# Mutations in a minibinder against Dictyobacter ferrochelatase

The target is ferrochelatase from Dictyobacter.

Target sequence: MANKHVGVMLMTYGSPATQEDIPAYIKNVYGGREPSEEVLTEFRRRYALIGGSPLIRITREQAQALEEELNTSSADGTTYHVTAGMRFSPPFVADMVPETASGAQSLVGIIMSPQYSRLL

Starting binder sequence: NPYSYSEEEIEEAAEYLKELAPDEEVKLVPADSADKKVDKKKDAKYAFLIYSNGGKLTLKTIVEAIKSL

Backbone model:
């Protein structure tokens, strides 16, 4: 019996978790350039209108559901650990790789973010 | 279509995986392709990057893609 372990990372664009995270988030998206006050004000306004972003919670729920399904339906003894990594906000992809790759014989990344989620 | 990724976005994600797992060969796998052309050498270690080519990514679609590897 093979004791194979597979690490899986759901990879998303990211979003600010709170209003306080907005300046750092936009700076990350801009490649390190500081956003103008006009950009910050408009983003904060839109963020408040939608009541915050559910992306982080939804992605974590998707990772939990995927892990459970993969392990429950495994027919050959393969085990799976599924994490979520974000491009522009915590938890960052780079920070999640050690946990995802720990003990794994292979690594699978899944691109979840739509490209039109670019700002502006 | 929220699931249509540019080649640049896919290549950027592959570079992140390659930098973070440098001993592994990165393979790009379209999630909505039901092909079996992913060749694996028995003594090689791989990192797979699954992406949508326009189709909706659901739990079922993702599970099927992962198990096809």
């Amino acid at each position: 019996m093979a004791n194979k372990h597979v690490g899986v990372m759901l990879m998303t664009y990211g979003s600010p978790a709170t209003q306080e995270d907005i300046p750092a988030y936009i700076k990350n998206v801009y490649g390190g350039r500081e956003p103008s006050e006009e950009v910050l004000t408009e983003f904060r306004r839109r963020y408040a209108l939608i009541g915050g972003s559910p992306l982080i919670r939804i992605t974590r729920e998707q990772a939990q559901a995927l892990e459970e399904e993969l392990n429950t339906s495994s027919a050959d003894g393969t085990t799976y650990h599924v994490t979520a990594g974000m491009r522009f906000s915590p938890p960052f992809v780079a920070d999640m790789v050690p946990e995802t790759a720990s003990g794994a014989q292979s690594l699978v990344g899944i691109i979840m973010s739509p490209q039109y989620s670019r700002l502006l | 279509n929220p699931y249509s990724y540019s080649e640049e976005e896919i290549e950027e994600a592959a570079e992140y995986l390659k930098e973070l797992a440098p001993d592994e060969e990165v393979k790009l796998v379209p999630a909505d392709s039901a092909d079996k052309k992913v060749d694996k050498k028995k003594d090689a270690k791989y990192a797979f990057l699954i992406y949508s080519n326009g189709g909706k990514l659901t739990l079922k679609t993702i599970v099927e893609a992962i198990k096809s590897l």

All structures and effects on binding described here are computational predictions, with no experimental measurement behind them.

## Y16F

Y16, in the binder's first helix, makes no steady contact with the target. Predicted affinity falls with Y16F, and the starting design remains the parent sequence. The mutant cannot be placed confidently on the target, so contacts do not explain the cost of losing the hydroxyl.

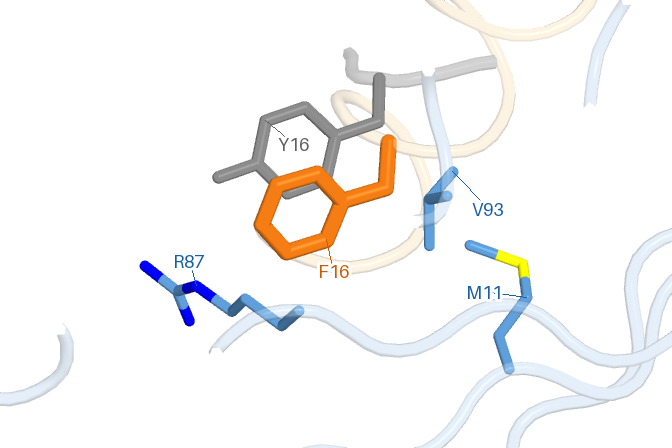
Y16F, with the old side chain in gray, the new one in orange and target M11, R87 and V93 in blue. Each close-up shows one of several predicted models, with close polar atoms joined by dashes; the discussion ignores those that don't recur across predictions.

## P2L, S6P, A47S and Y51F

In the binder's opening loop, P2 rests against target Y116 and S6 has no steady partner. In its second strand, A47 grazes target L107 and Y51 contacts target I111. The mutant is inferior by the score and is dropped. No reliable complex emerges, and no single mutation can be blamed.

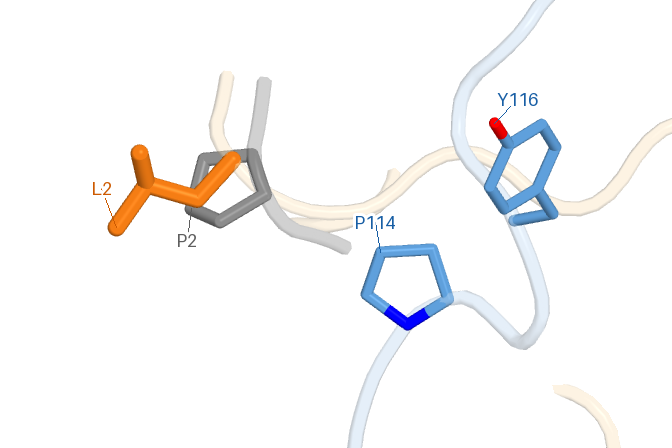
P2L with target P114 and Y116.

## N1G, S4A, Y46N and I62M

Binder N1 and S4 lack steady contacts, strand residue Y46 brushes target S106 and L107, and I62 in the second helix sits against target L66, I110 and M112. Predicted affinity rises, and this mutant becomes the parent sequence.

N46 forms backbone hydrogen bonds with target Q105 and L107, while M62 keeps the same hydrophobic partners. Binder I66 gains contact with target Y80, and binder K67 with target L70. Longer strand pairing and a better seated helix may both contribute.

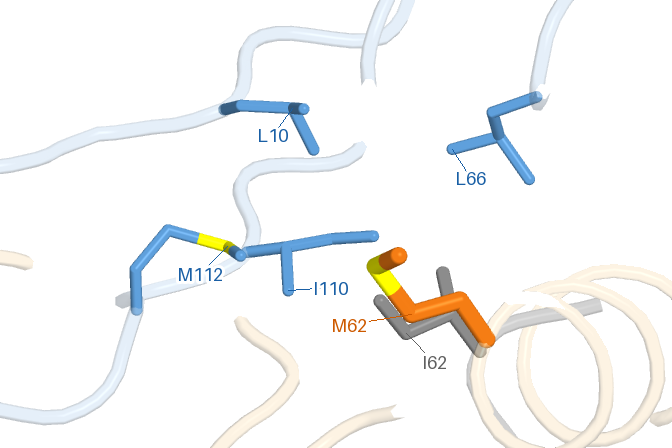
I62M among target L10, L66, I110 and M112.

## E19M and F48H

Binder E19, in the first helix, lightly touches target A94. Strand residue F48 pairs its backbone with target L107 and G109 and lies against target V108. Together the mutations are predicted to destabilize the complex greatly, and neither is kept. H48 preserves the pairing without the V108 contact, M19 has no steady partner, and binder I66 loses target Y80. Polar histidine may suit this hydrophobic surface poorly, although its effect is not isolated.

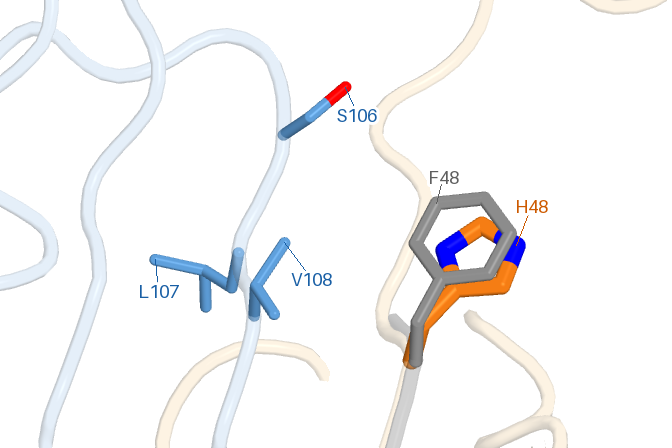
F48H beside target S106, L107 and V108.

## A47D

A47, in the binder's pairing strand, makes only marginal contact with target L107. Predicted affinity falls sharply with aspartate, so alanine stays. The mutant has no dependable bound structure; a charge may be costly to accommodate beside a leucine.

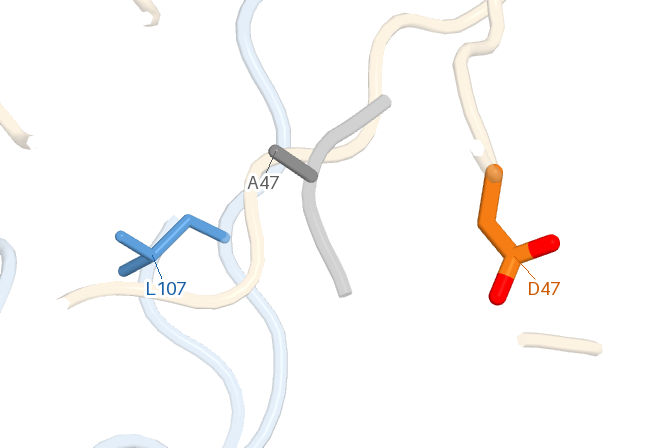
A47D laid onto the parent's pose, with target L107.

## N46V

Binder N46 hydrogen bonds through its backbone to target Q105 and L107. The valine mutant is inferior by the score and is discarded. V46 only skims target S106 and L107, as tyrosine does, suggesting that asparagine favors a backbone shape suited to pairing.

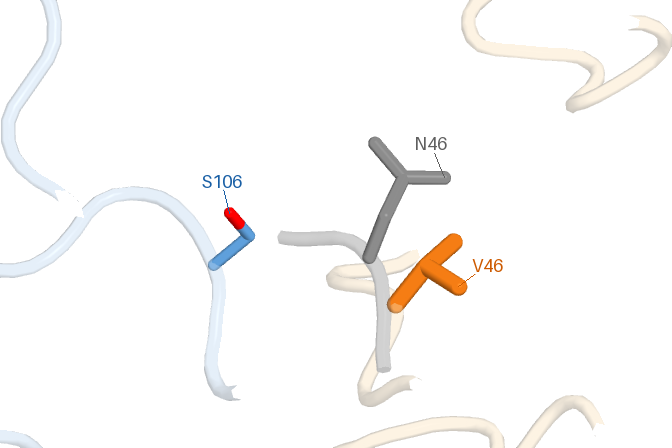
N46V next to target S106.

## L28P, N46Y, F48Y and M62I

L28, in the binder's first strand, has no steady target contact. N46 and F48 pair with the target strand, F48 also touches target V108, and M62 meets target L66, I110 and M112. The combination is predicted to destabilize the complex, leaving the parent sequence unchanged.

Y46 loses the backbone bonds, Y48 loses V108, and binder I66 leaves target Y80, while I62 retains its partners. The loss at position 46 echoes N46V, though proline could also disturb the binder's own strand.

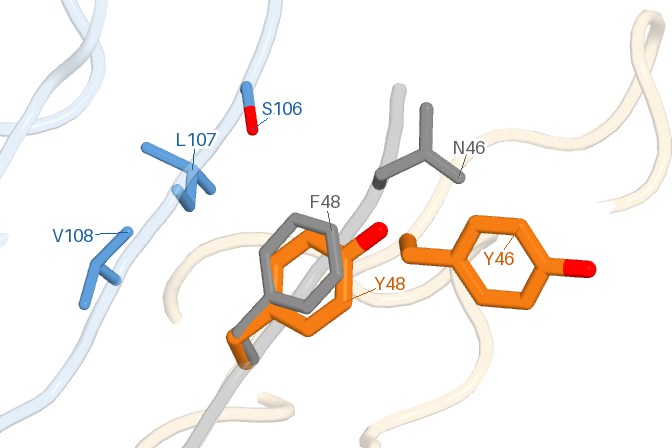
F48Y and N46Y with target S106, L107 and V108.

## F48L

Binder F48, which contacts target V108 and pairs with target L107 and G109, now changes alone. Predicted affinity falls steeply, and phenylalanine is retained. The backbone bonds survive, but both L48 and binder L69 lose V108. New contacts from binder Y3 to target P114 and binder L57 to target M112 do not compensate. Hydrophobicity alone seems insufficient; the phenyl ring may support the surrounding packing.

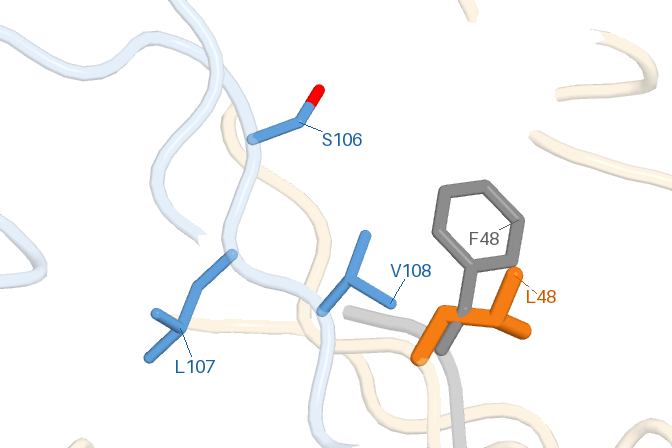
F48L alongside target S106, L107 and V108.

## E12T and I50Q

E12, in the binder's first helix, forms a salt bridge with target R87. Strand residue I50 nestles against target V108 and I110 and pairs with target G109 and I111. By the score this mutant is far inferior, and it is set aside. Its placement is uncertain. Removing the salt bridge and putting an amide into a hydrophobic site are both plausible causes.

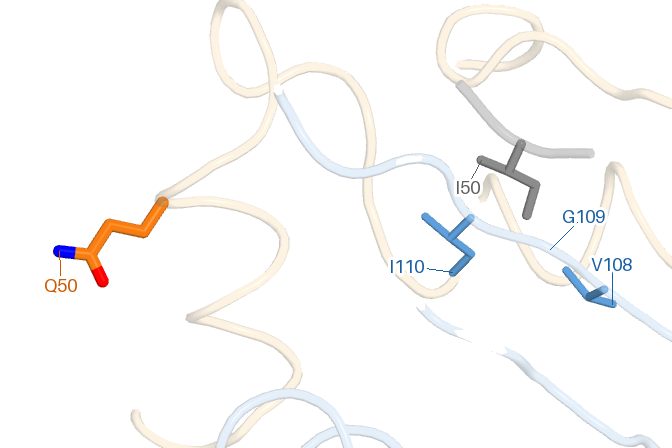
I50Q superimposed on the parent's pose, with target V108, G109 and I110.

## E9N and A44I

Binder helix residue E9 hydrogen bonds to target Y13, and loop residue A44 grazes target Q105. Predicted affinity falls, so neither mutation carries forward. N9 keeps the bond and packs against Y13, and I44 remains peripheral. Binder Y5 gains target T12 and Y13, but binder A13 loses target I111, which may reflect an unfavorable shift of the first helix.

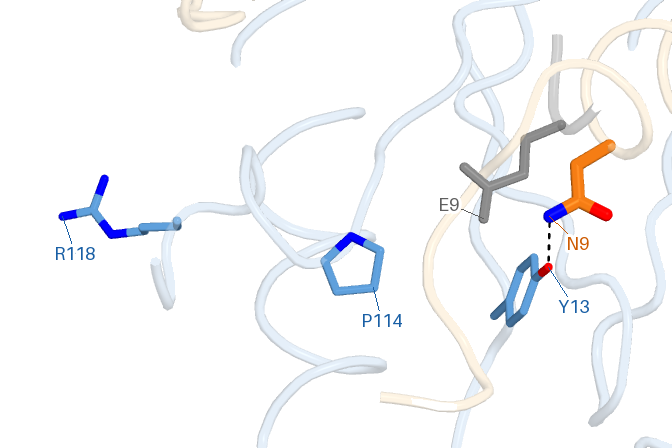
E9N with target Y13, P114 and R118.

## A21L

A21, in the loop after the binder's first helix, scarcely reaches target L107. A21L is predicted to stabilize the complex and joins the parent sequence. The longer side chain now packs against L107. This hydrophobic contact apparently outweighs two losses: binder L20 leaves target V97, and binder N46 loses its bond to target Q105.

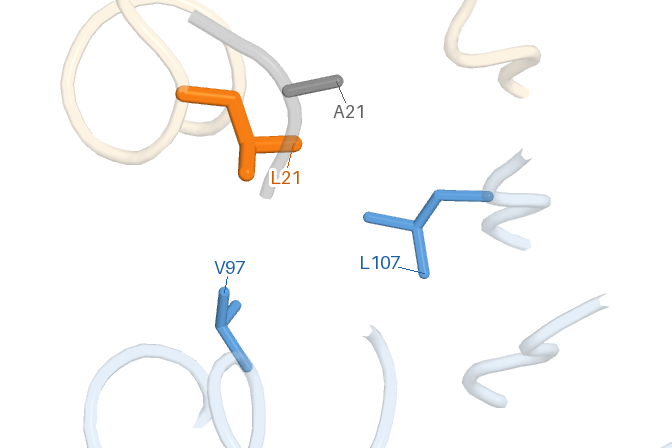
A21L near target V97 and L107.

## A47D with L21 present

Binder A47 still only brushes target L107 in the new parent sequence. The aspartate mutant is inferior by the score and is not kept. D47 hydrogen bonds to the L107 backbone, binder E12 gains packing against target R87, and binder K40 no longer lies near the like charge of target K4. These favorable-looking changes do not explain the result, but stripping water from the carboxylate might.

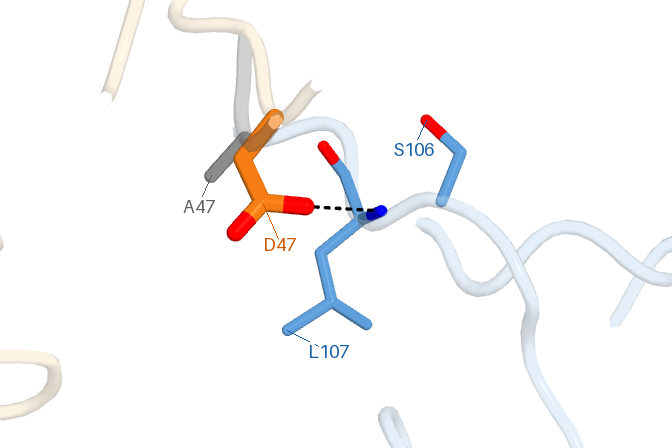
A47D with target S106 and L107.

## A13E and L20H

In the binder's first helix, A13 contacts target I111 and L20 contacts target A94. Predicted affinity falls, and the parent sequence stands. Both contacts persist, E13 adds a hydrogen bond to target Y13 and a salt bridge to target R87, and binder E9 bridges to target R118. Binder F48 loses target V108. Placing polar groups against hydrophobic residues may cost more than the new bonds return.

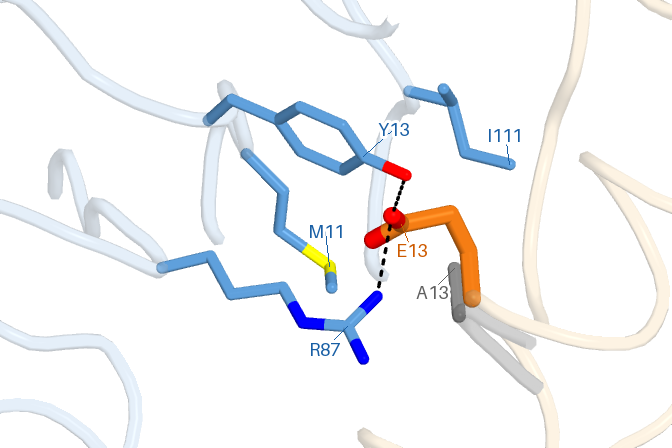
A13E among target M11, Y13, R87 and I111.

## Y16R, L21I, K40E and F48Y

In this parent, binder Y16 lies against target R87 and V93, L21 against target L107, and F48 against target V108, while loop residue K40 is near target K4. The set is predicted to destabilize the complex and is rejected. I21 and Y48 keep their contacts, E40 removes a like-charge pairing, and binder L20 regains target V97. However, R16 brings a positive charge close to R87, a possible cause that is not tested separately.

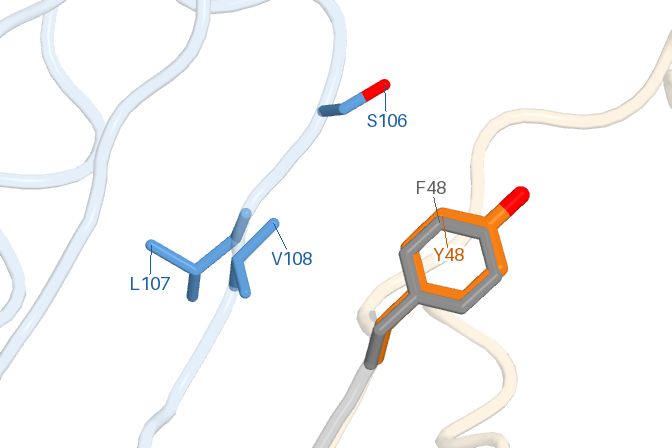
F48Y beside target S106, L107 and V108.

## E24K and D32E

Neither E24 nor D32, both in binder loops, touches the target steadily. The mutant is superior by the score and becomes the parent sequence. K24 just reaches target L107, E32 has no steady partner, and binder F48 loses target V108. These contacts do not account for the gain, and they suggest that the value of F48 goes beyond touching V108.

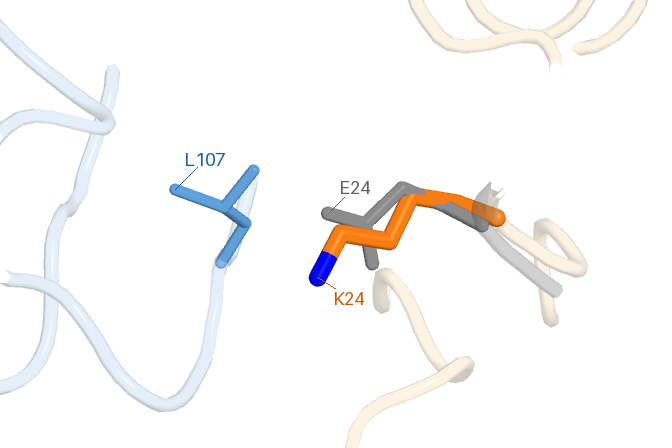
E24K near target L107.

## A44K

Binder loop residue A44 makes glancing contact with target Q105. Predicted affinity is essentially unchanged by lysine, and the parent sequence keeps alanine. K44 is equally peripheral, consistent with an exposed position, although binder Y5 gains contact with target Y13.

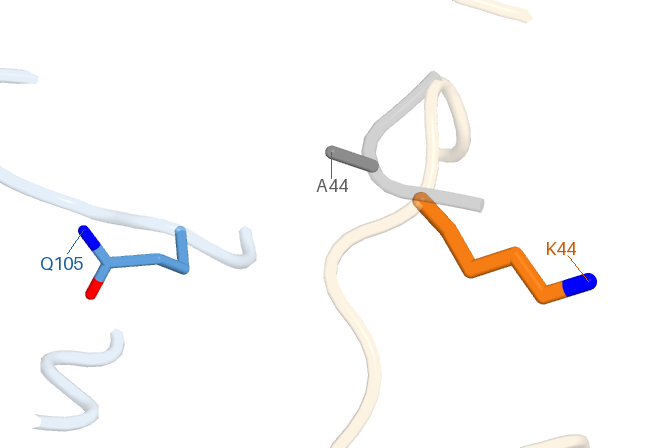
A44K next to target Q105.

## E7D and A47D

E7, in the binder's first helix, has no steady partner, and A47 skims target L107. This pair is predicted to destabilize the complex severely and is discarded. No bound arrangement is modelled with confidence. A47D is the likelier cause, given its record alone, but E7D may contribute.

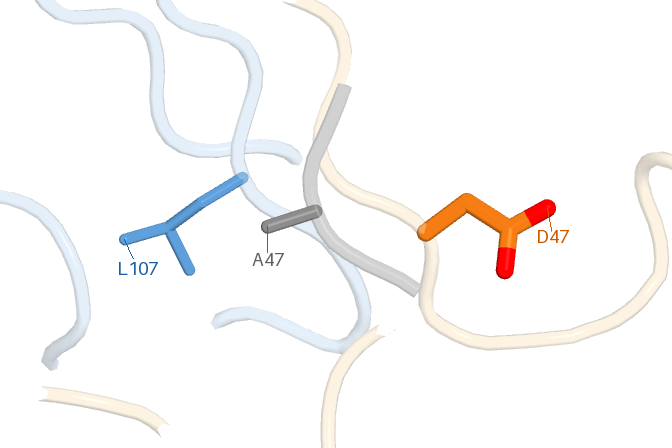
A47D beside target L107.

## Final sequence and interface preferences

The best design carries N1G, S4A, A21L, E24K, D32E, Y46N and I62M. It is far superior to the start by the score, and its interface is predicted with confidence.

Final binder sequence: GPYAYSEEEIEEAAEYLKELLPDKEVKLVPAESADKKVDKKKDAKNAFLIYSNGGKLTLKTMVEAIKSL

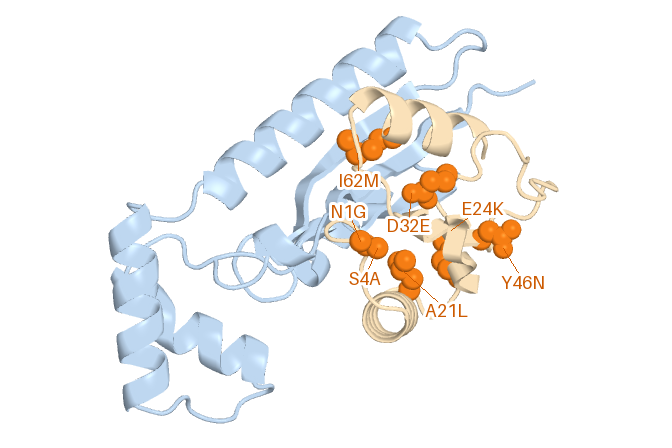
The final complex, with the target in pale blue, the binder in pale orange and side chains that differ from the start as orange spheres.

The predictions favor a binder strand that pairs with target L107, G109 and I111 through F48 and I50, with hydrophobic packing on both sides. On one side, binder L59, M62, V63, I66 and L69 cover a surface that includes target L66, L70, V108, I110 and M112. On the other, binder Y5, I10, A13, L49 and Y51 surround target I111, while Y16, L17 and L20 reach target V93, M11 and A94, respectively. Polar links join binder E9 to target R118 and binder K67 to target S73. Many of these positions are supported by modelled contacts alone.

Single mutations give the clearest preferences in the binder: tyrosine at 16, leucine at 21, alanine at 47, phenylalanine at 48 and asparagine at 46, although the N46 backbone bonds are not among the final contacts. The predictions disfavor aspartate at 47 and leucine at 48. Less certainly, because the mutations come in groups, they also disfavor polar replacements at 13, 20, 48 and 50, and a positive charge facing target R87.